Designing a nanobody against a bacterial hydrolase

A tryptophan on a helix is the most distinctive residue of this site on the target, a hydrolase from Gammaproteobacteria. The binder is a nanobody of 119 residues. All structures and binding effects here come from computer prediction, not from measurement.

Target sequence: MNDSIEHIGTTRLLRIAPQGPALDANGLRDLVGDALGHQAEWIAIPVQRLSPDFFELRSGMAGQWLQMLVNYRLRFAVLGDVSGYRAQSESLDAWITECNRGRDGCFVADWDALQTRLSASAS

Starting nanobody: EVQLVESGGGVVQPGGSLRLSCAASGFPISKGFLYWYRQAAGIERELIASIQLDGSTEYVDSVKGRFTISRDNSENTMYLQMNSLRAEDTGLYYCATVFLRGGVLRIVWGQGTLVTVSS

The two are predicted to dock like this:
Amino acid sequence: MNDSIEHIGTTRLLRIAPQGPALDANGLRDLVGDALGHQAEWIAIPVQRLSPDFFELRSGMAGQWLQMLVNYRLRFAVLGDVSGYRAQSESLDAWITECNRGRDGCFVADWDALQTRLSASAS
Amino acid sequence: EVQLVESGGGVVQPGGSLRLSCAASGFPISKGFLYWYRQAAGIERELIASIQLDGSTEYVDSVKGRFTISRDNSENTMYLQMNSLRAEDTGLYYCATVFLRGGVLRIVWGQGTLVTVSS
Repeated sequence: MNDSIEHIGTTRLLRIAPQGPALDANGLRDLVGDALGHQAEWIAIPVQRLSPDFFELRSGMAGQWLQMLVNYRLRFAVLGDVSGYRAQSESLDAWITECNRGRDGCFVADWDALQTRLSASAS
Repeated sequence: EVQLVESGGGVVQPGGSLRLSCAASGFPISKGFLYWYRQAAGIERELIASIQLDGSTEYVDSVKGRFTISRDNSENTMYLQMNSLRAEDTGLYYCATVFLRGGVLRIVWGQGTLVTVSS
């Protein structure tokens, strides 16, 4: 499976393939450029494509990517099981909870869960 | 209304020090990712230091050991202590925060404060 442009209703998403190496900070920056080039509104990325450092707040990787996403008005979804990362950091756990209560970023189990979430938000 | 206001910029000789402040209003800085950027003439804005949600700090290599980012949650203010300044540090310095408010991810930028390192 290659990276693809998907639609959920009228929302255009860059869906990142699960196959491939874990992305570092440069790879995450490149995804922003790819999303903009395809006029995507969302980047959906499988958790296995994220370096474990992404979930280590002190690495700065998540924070650096988030400011790029927000600055370019992009939204994100992380697909897969993040429970291990949440158990290791109260700050990360709280932040993921707050993202999931909102509409600009989410951590969900899989693509089907993302489809359900975005369809429910589209009233 | 969330606002960030930088201060403390000025003219300094190479090897000197400055302390920049970023006073926040309308939002507790303890709840956001916090950033310092700089922009030299003709160059893209560069992230140089950050504070994560857990209070940990990160720096780009060019400022490690010379710059220290910090915050005072009671004053709702972030700081950048700049030591051993070099001509290449000349530029406009911005603070920024990324935070959630009402379920919306927001970024807010300050207007910038100018630092000139004169030879």

Numbering runs sequentially along each chain. At the start, binder residues F33, L53 and L100, from loops CDR1, CDR2 and CDR3 respectively, meet that tryptophan, W95. Each trial makes replacements in the template, the best nanobody so far, and is compared with it.

What follows from L to V at position 53 and V to T at position 98, where the old residues touch target W95 and Q67 respectively? The variant comes out far behind in the prediction, with no reliable binding arrangement. Shortening one nonpolar side chain or making the other more polar could be responsible.

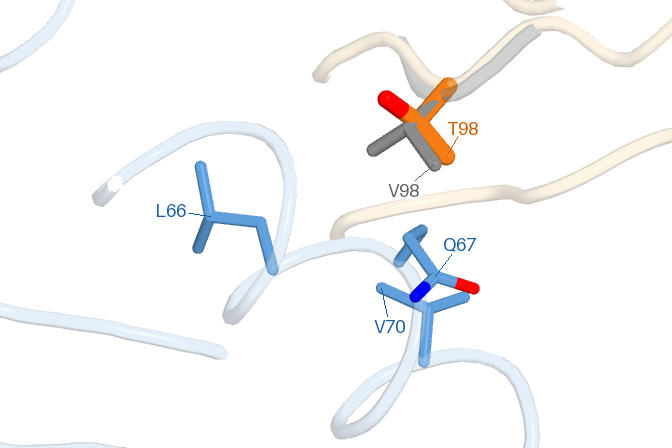
V to T at position 98 is shown near target L66, Q67 and V70, with the old side chain gray, the new one orange and target residues blue. Throughout, dashed lines are the polar contacts of just the one model drawn; some don't hold up in repeat predictions, and the text doesn't count them.

How does I to L at position 107 fare, given that this CDR3 isoleucine rests on target Q67 and V70? It comes out ahead in the prediction and joins the template. Leucine keeps the V70 contact and leaves Q67, which gains a hydrogen bond from binder Y35. Moving the branch point may suit this helix surface better.

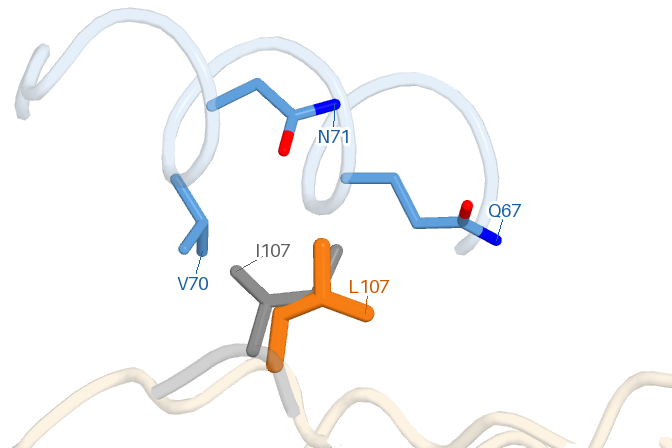
I to L at position 107 appears beside target Q67, V70 and N71.

What about F to Y at position 33 with Q to D at position 52, when the phenylalanine lies against target L57, G63 and L66, and the glutamine against L57 and R58? The prediction puts the pair far behind and cannot place it reliably. A hydroxyl or a charge may be costly to bury beside these leucines.

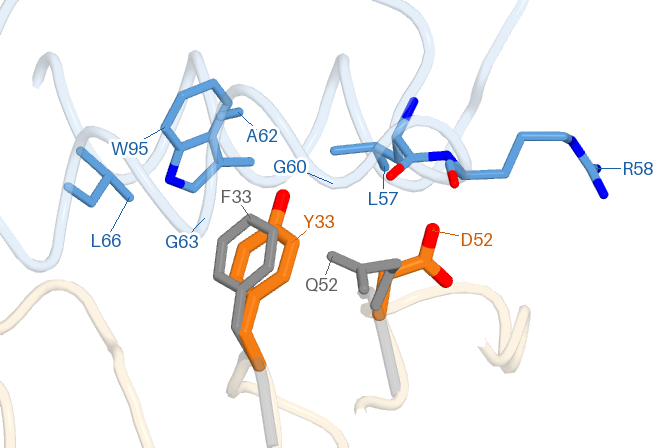
F to Y at position 33 and Q to D at position 52 are drawn with target L57, R58, G63 and L66.

Binder I29 makes no lasting contact and V104 only grazes target D104, so what do I to L at position 29 and V to R at position 104 do? Together they come out ahead in the prediction, and both are carried forward. The arginine forms a salt bridge with target D104 and leans on R103, despite the positive charges of target R75 and R103. That bridge may help, but so may the leucine.

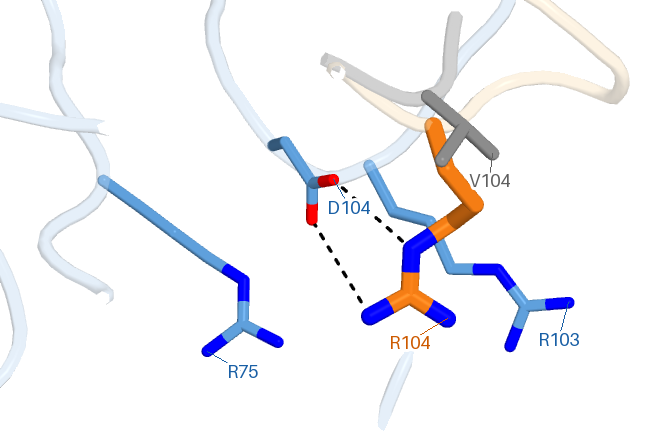
V to R at position 104 is shown with target R75, R103 and D104.

What happens with V to A at position 98, which touches target Q67, and R to G at position 104, which bridges to target D104? This variant falls far behind in the prediction and has no dependable placement. Both replacements remove side-chain atoms, and glycine may also loosen CDR3.

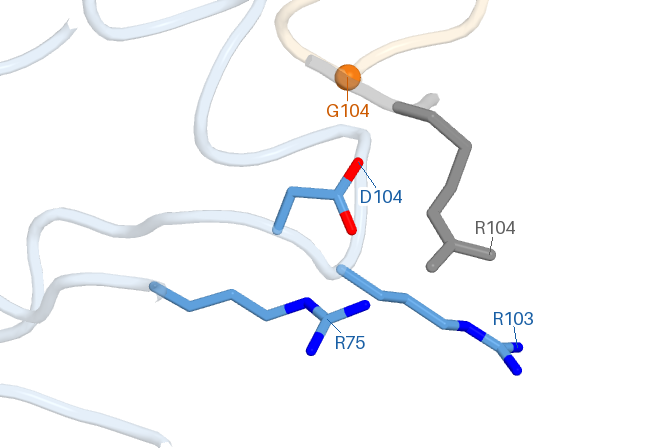
R to G at position 104 appears with target R75, R103 and D104.

Binder L100 touches target W95, E98 and C99, while binder L105 touches target V70 and D104. What comes of L to P at position 100 and L to D at position 105? The pair lands far behind in the prediction, without a convincing complex. Proline could distort the loop, and aspartate brings charge to a partly nonpolar patch.

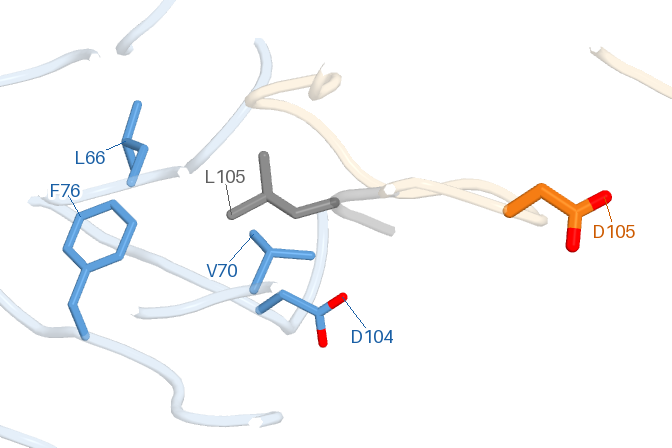
L to D at position 105 is drawn among target L66, V70, F76 and D104.

How do Q to H at position 52, beside target L57 and G60, and R to T at position 104, beside target R103 and D104, compare with the template? They come out far behind in the prediction. Histidine touches target L57 and R58, while threonine hardly reaches D104. The lost salt bridge is a plausible cause, though histidine may contribute.

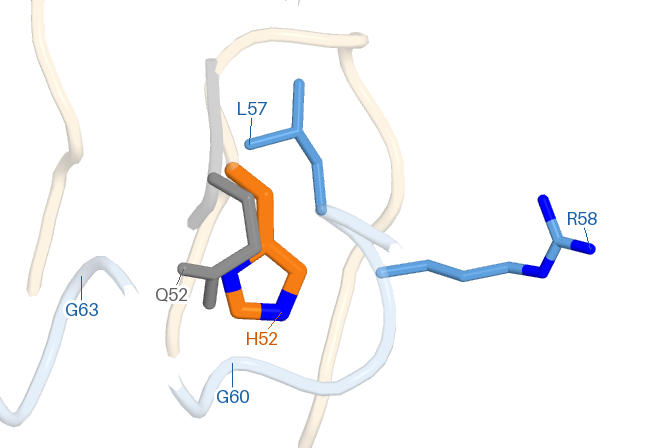
Q to H at position 52 is shown near target L57, R58 and G60.

In CDR2, D54 rests on target L57 and E58 brushes target R58 and S59. What results from D to H at position 54 and E to T at position 58? The prediction is about level, and the template stays. The nanobody sits differently, with histidine touching target N26 and hydrogen bonding to D30, and threonine grazing target D34. The tie therefore says little about the original site.

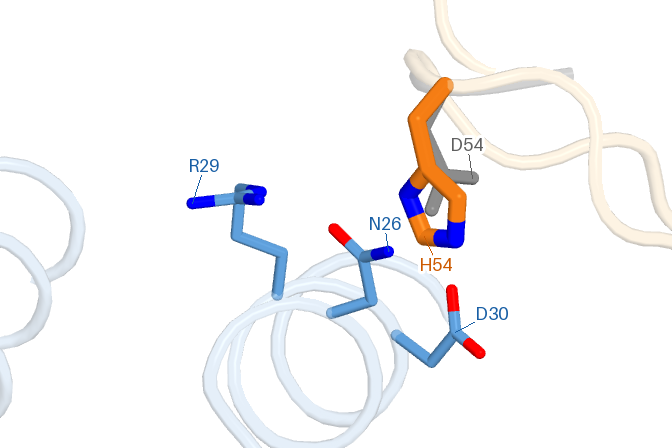
D to H at position 54 appears with target N26, R29 and D30.

Binder F33 contacts target L57, G63, L66 and W95, and binder L107 meets target V70 and N71. Where do F to D at position 33 and L to R at position 107 leave the design? It ends far behind in the prediction, with no settled orientation. Charged groups probably suit these largely nonpolar surfaces poorly.

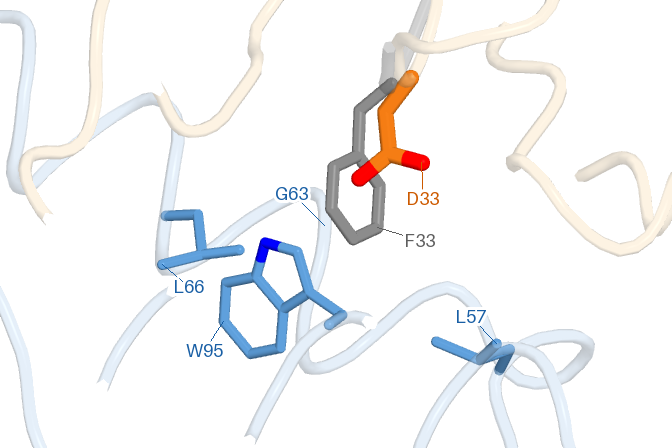
F to D at position 33 is drawn with target L57, G63, L66 and W95.

Binder Y35 lies on target G63 and Q67 and hydrogen bonds to the G63 backbone, while binder G103 pairs backbones with target R103. What do Y to E at position 35 and G to R at position 103 bring? The result is far behind in the prediction, with no trustworthy placement. Losing the ring's packing or glycine's flexibility could explain it.

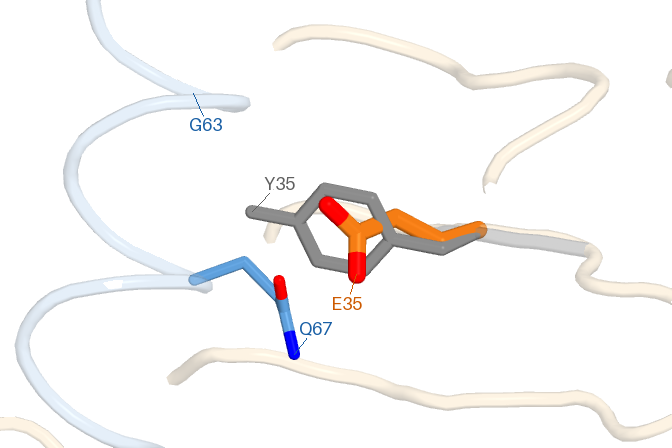
Y to E at position 35 is shown beside target G63 and Q67.

Binder S56 touches target R58 and hydrogen bonds to its backbone, while binder T57 just brushes it. How do S to D at position 56 and T to Q at position 57 fare? They come out far behind in the prediction, and no clear complex emerges. Either larger side chain may disturb how CDR2 meets the target.

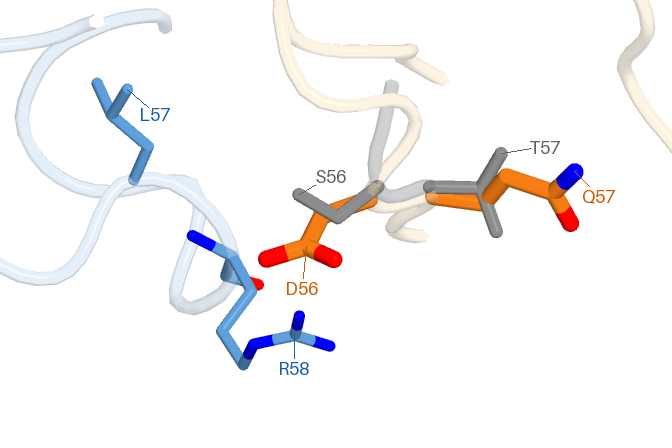
S to D at position 56 and T to Q at position 57 appear with target L57 and R58.

What follows from E to N at position 58, which skims target R58 and S59, and L to H at position 105, which rests on target V70 and D104? The pair comes out ahead in the prediction and enters the template. Asparagine hydrogen bonds to the backbones of target R58 and S59. Histidine lies against target L66, V70 and W95 and hydrogen bonds to W95 and D104, keeping the existing backbone bond to D104. Binder R104 also loses its close approach to the two target arginines. Either replacement could account for the gain.

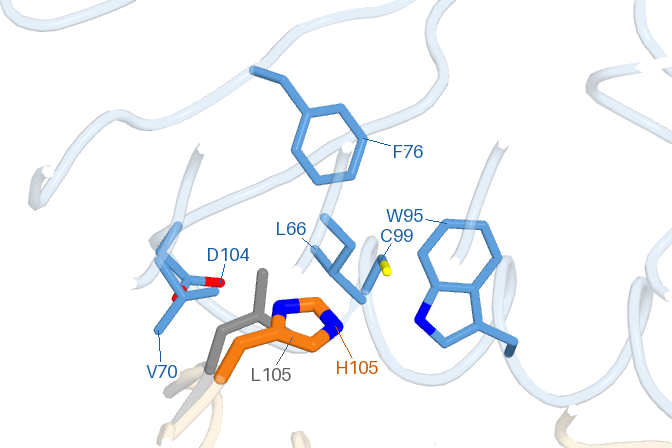
L to H at position 105 is drawn among target L66, V70, W95 and D104.

What does S to D at position 56 do alone, with the serine resting on target R58? The prediction places it far behind. Aspartate still touches R58 but forms no salt bridge, and binder Y35 and H105 lose packing on target G63 and V70 respectively. A larger, charged group may fit poorly here.

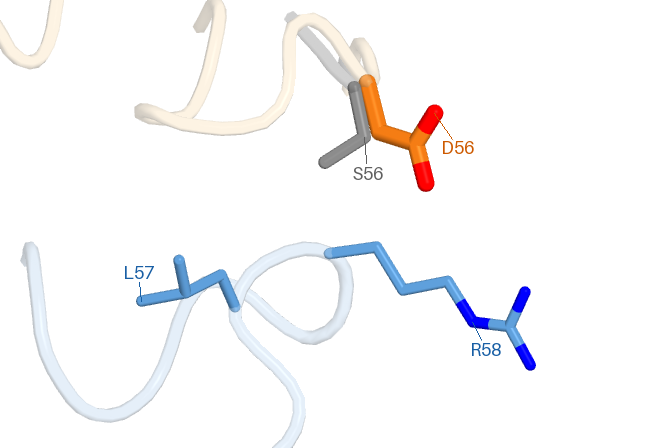
S to D at position 56 is shown with target L57 and R58.

What about F to L at position 33, where the ring meets target L57, G63, L66 and W95? The variant comes out far behind in the prediction and cannot be placed confidently. Nonpolar character alone seems insufficient without the broad, flat ring.

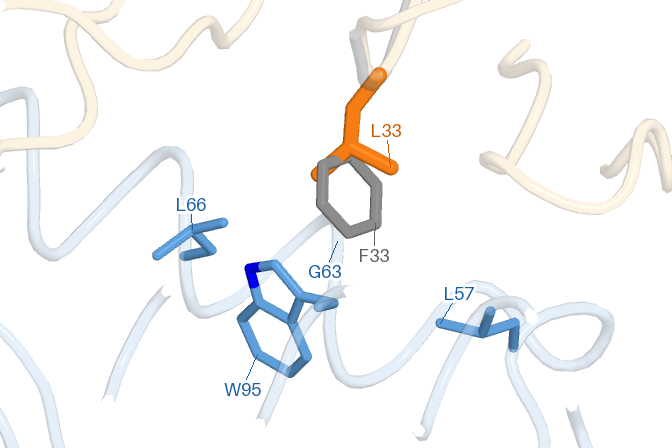
F to L at position 33 appears among target L57, G63, L66 and W95.

How do Y to F at position 35 and G to P at position 103 fare, when the old residues hydrogen bond to the backbones of target G63 and R103? They come out behind in the prediction. The nanobody shifts, with phenylalanine on target L36 and G37 and proline grazing target R73. Losing either hydrogen bond may unseat it.

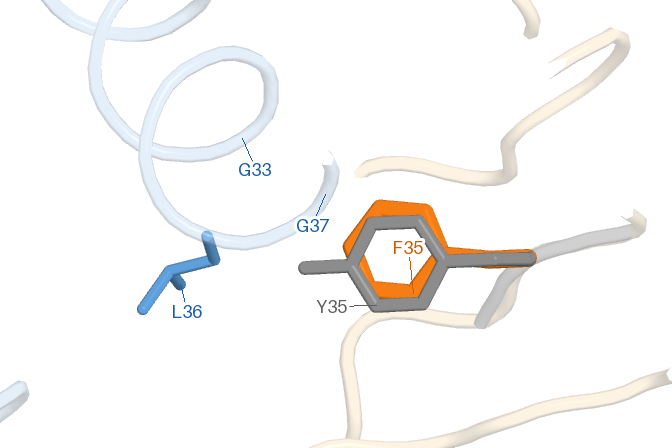
Y to F at position 35 is drawn with target G33, L36 and G37.

Binder R104 now only brushes target D104, and binder L107 rests on target V70 and N71. What comes of R to Y at position 104 and L to M at position 107? The pair draws roughly level in the prediction and is not kept. Tyrosine lies on target R103 and D104, and methionine on target Q67. Contacts gained and lost elsewhere may balance out.

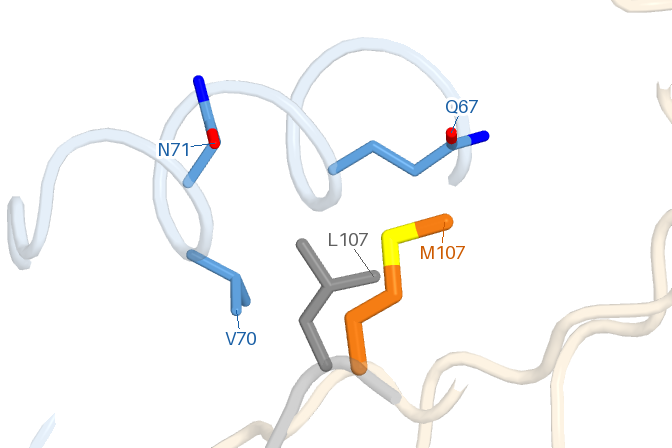
L to M at position 107 is shown beside target Q67, V70 and N71.

What happens with Q to Y at position 52, which touches target L57 and G60, and H to L at position 105, which contacts target L66, V70, W95 and D104? The design falls far behind in the prediction. Tyrosine adds contact with target R58, but leucine loses L66, W95 and histidine's side-chain hydrogen bonds. Those losses probably matter, although tyrosine's bulk may too, and binder N58 also loses its bond to target S59.

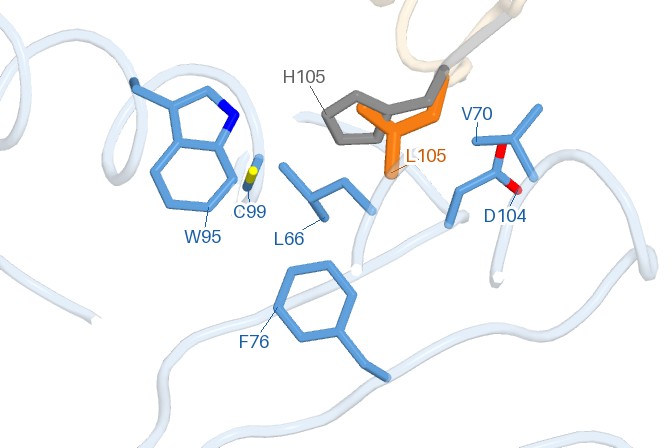
H to L at position 105 appears with target L66, V70, W95 and D104.

Where does V to N at position 98 lead, given that the valine lies against target L66 and Q67? It comes out far behind in the prediction, with no credible placement. A polar amide probably cannot replace valine's compact nonpolar contact.

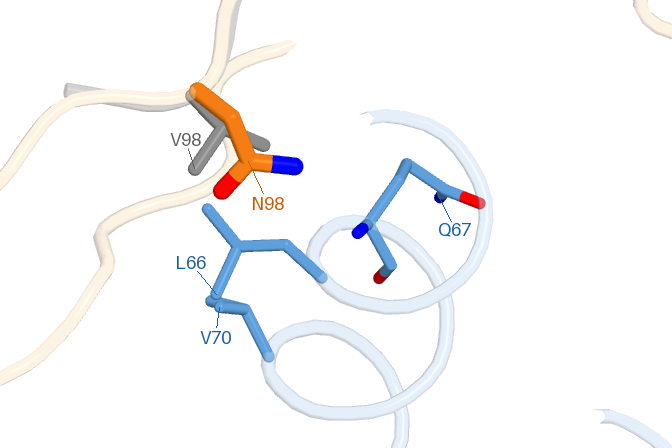
V to N at position 98 is drawn near target L66, Q67 and V70.

The best design overall carries L29, N58, R104, H105 and L107. It comes out far ahead of the start in the prediction, with a confidently modelled interface.

Final nanobody: EVQLVESGGGVVQPGGSLRLSCAASGFPLSKGFLYWYRQAAGIERELIASIQLDGSTNYVDSVKGRFTISRDNSENTMYLQMNSLRAEDTGLYYCATVFLRGGRHRLVWGQGTLVTVSS

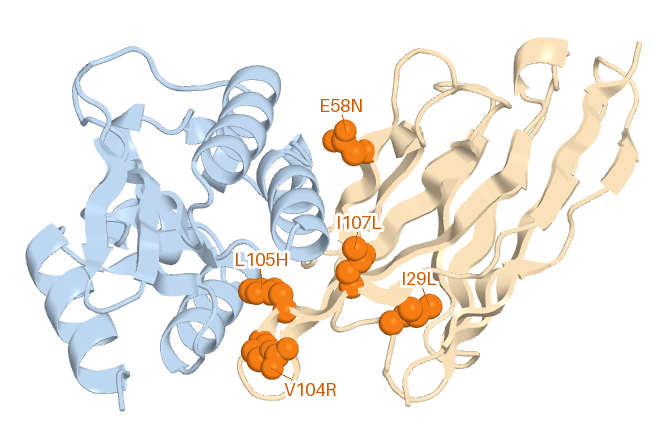
The whole final complex shows the target in pale blue and the binder in pale orange, with side chains that differ from the start as orange spheres.

The predictions favor a binder that covers the target's nonpolar patch of L57, L66, V70 and W95 and surrounds it with hydrogen bonds. Single replacements give the clearest support for phenylalanine at binder position 33, compact nonpolar valine at 98, leucine at 107 and small, neutral serine at 56. Paired replacements suggest histidine at 105 for both packing and hydrogen bonding, along with tyrosine at 35, asparagine at 58 and glycine at 103 to engage the target backbone. They also point to glutamine at 52 and a large side chain at 104, not necessarily charged. The predictions disfavor charge on the nonpolar patch, smaller or more polar residues at 33 and 98, aspartate at 56, and replacements that remove hydrogen bonds to the target backbone.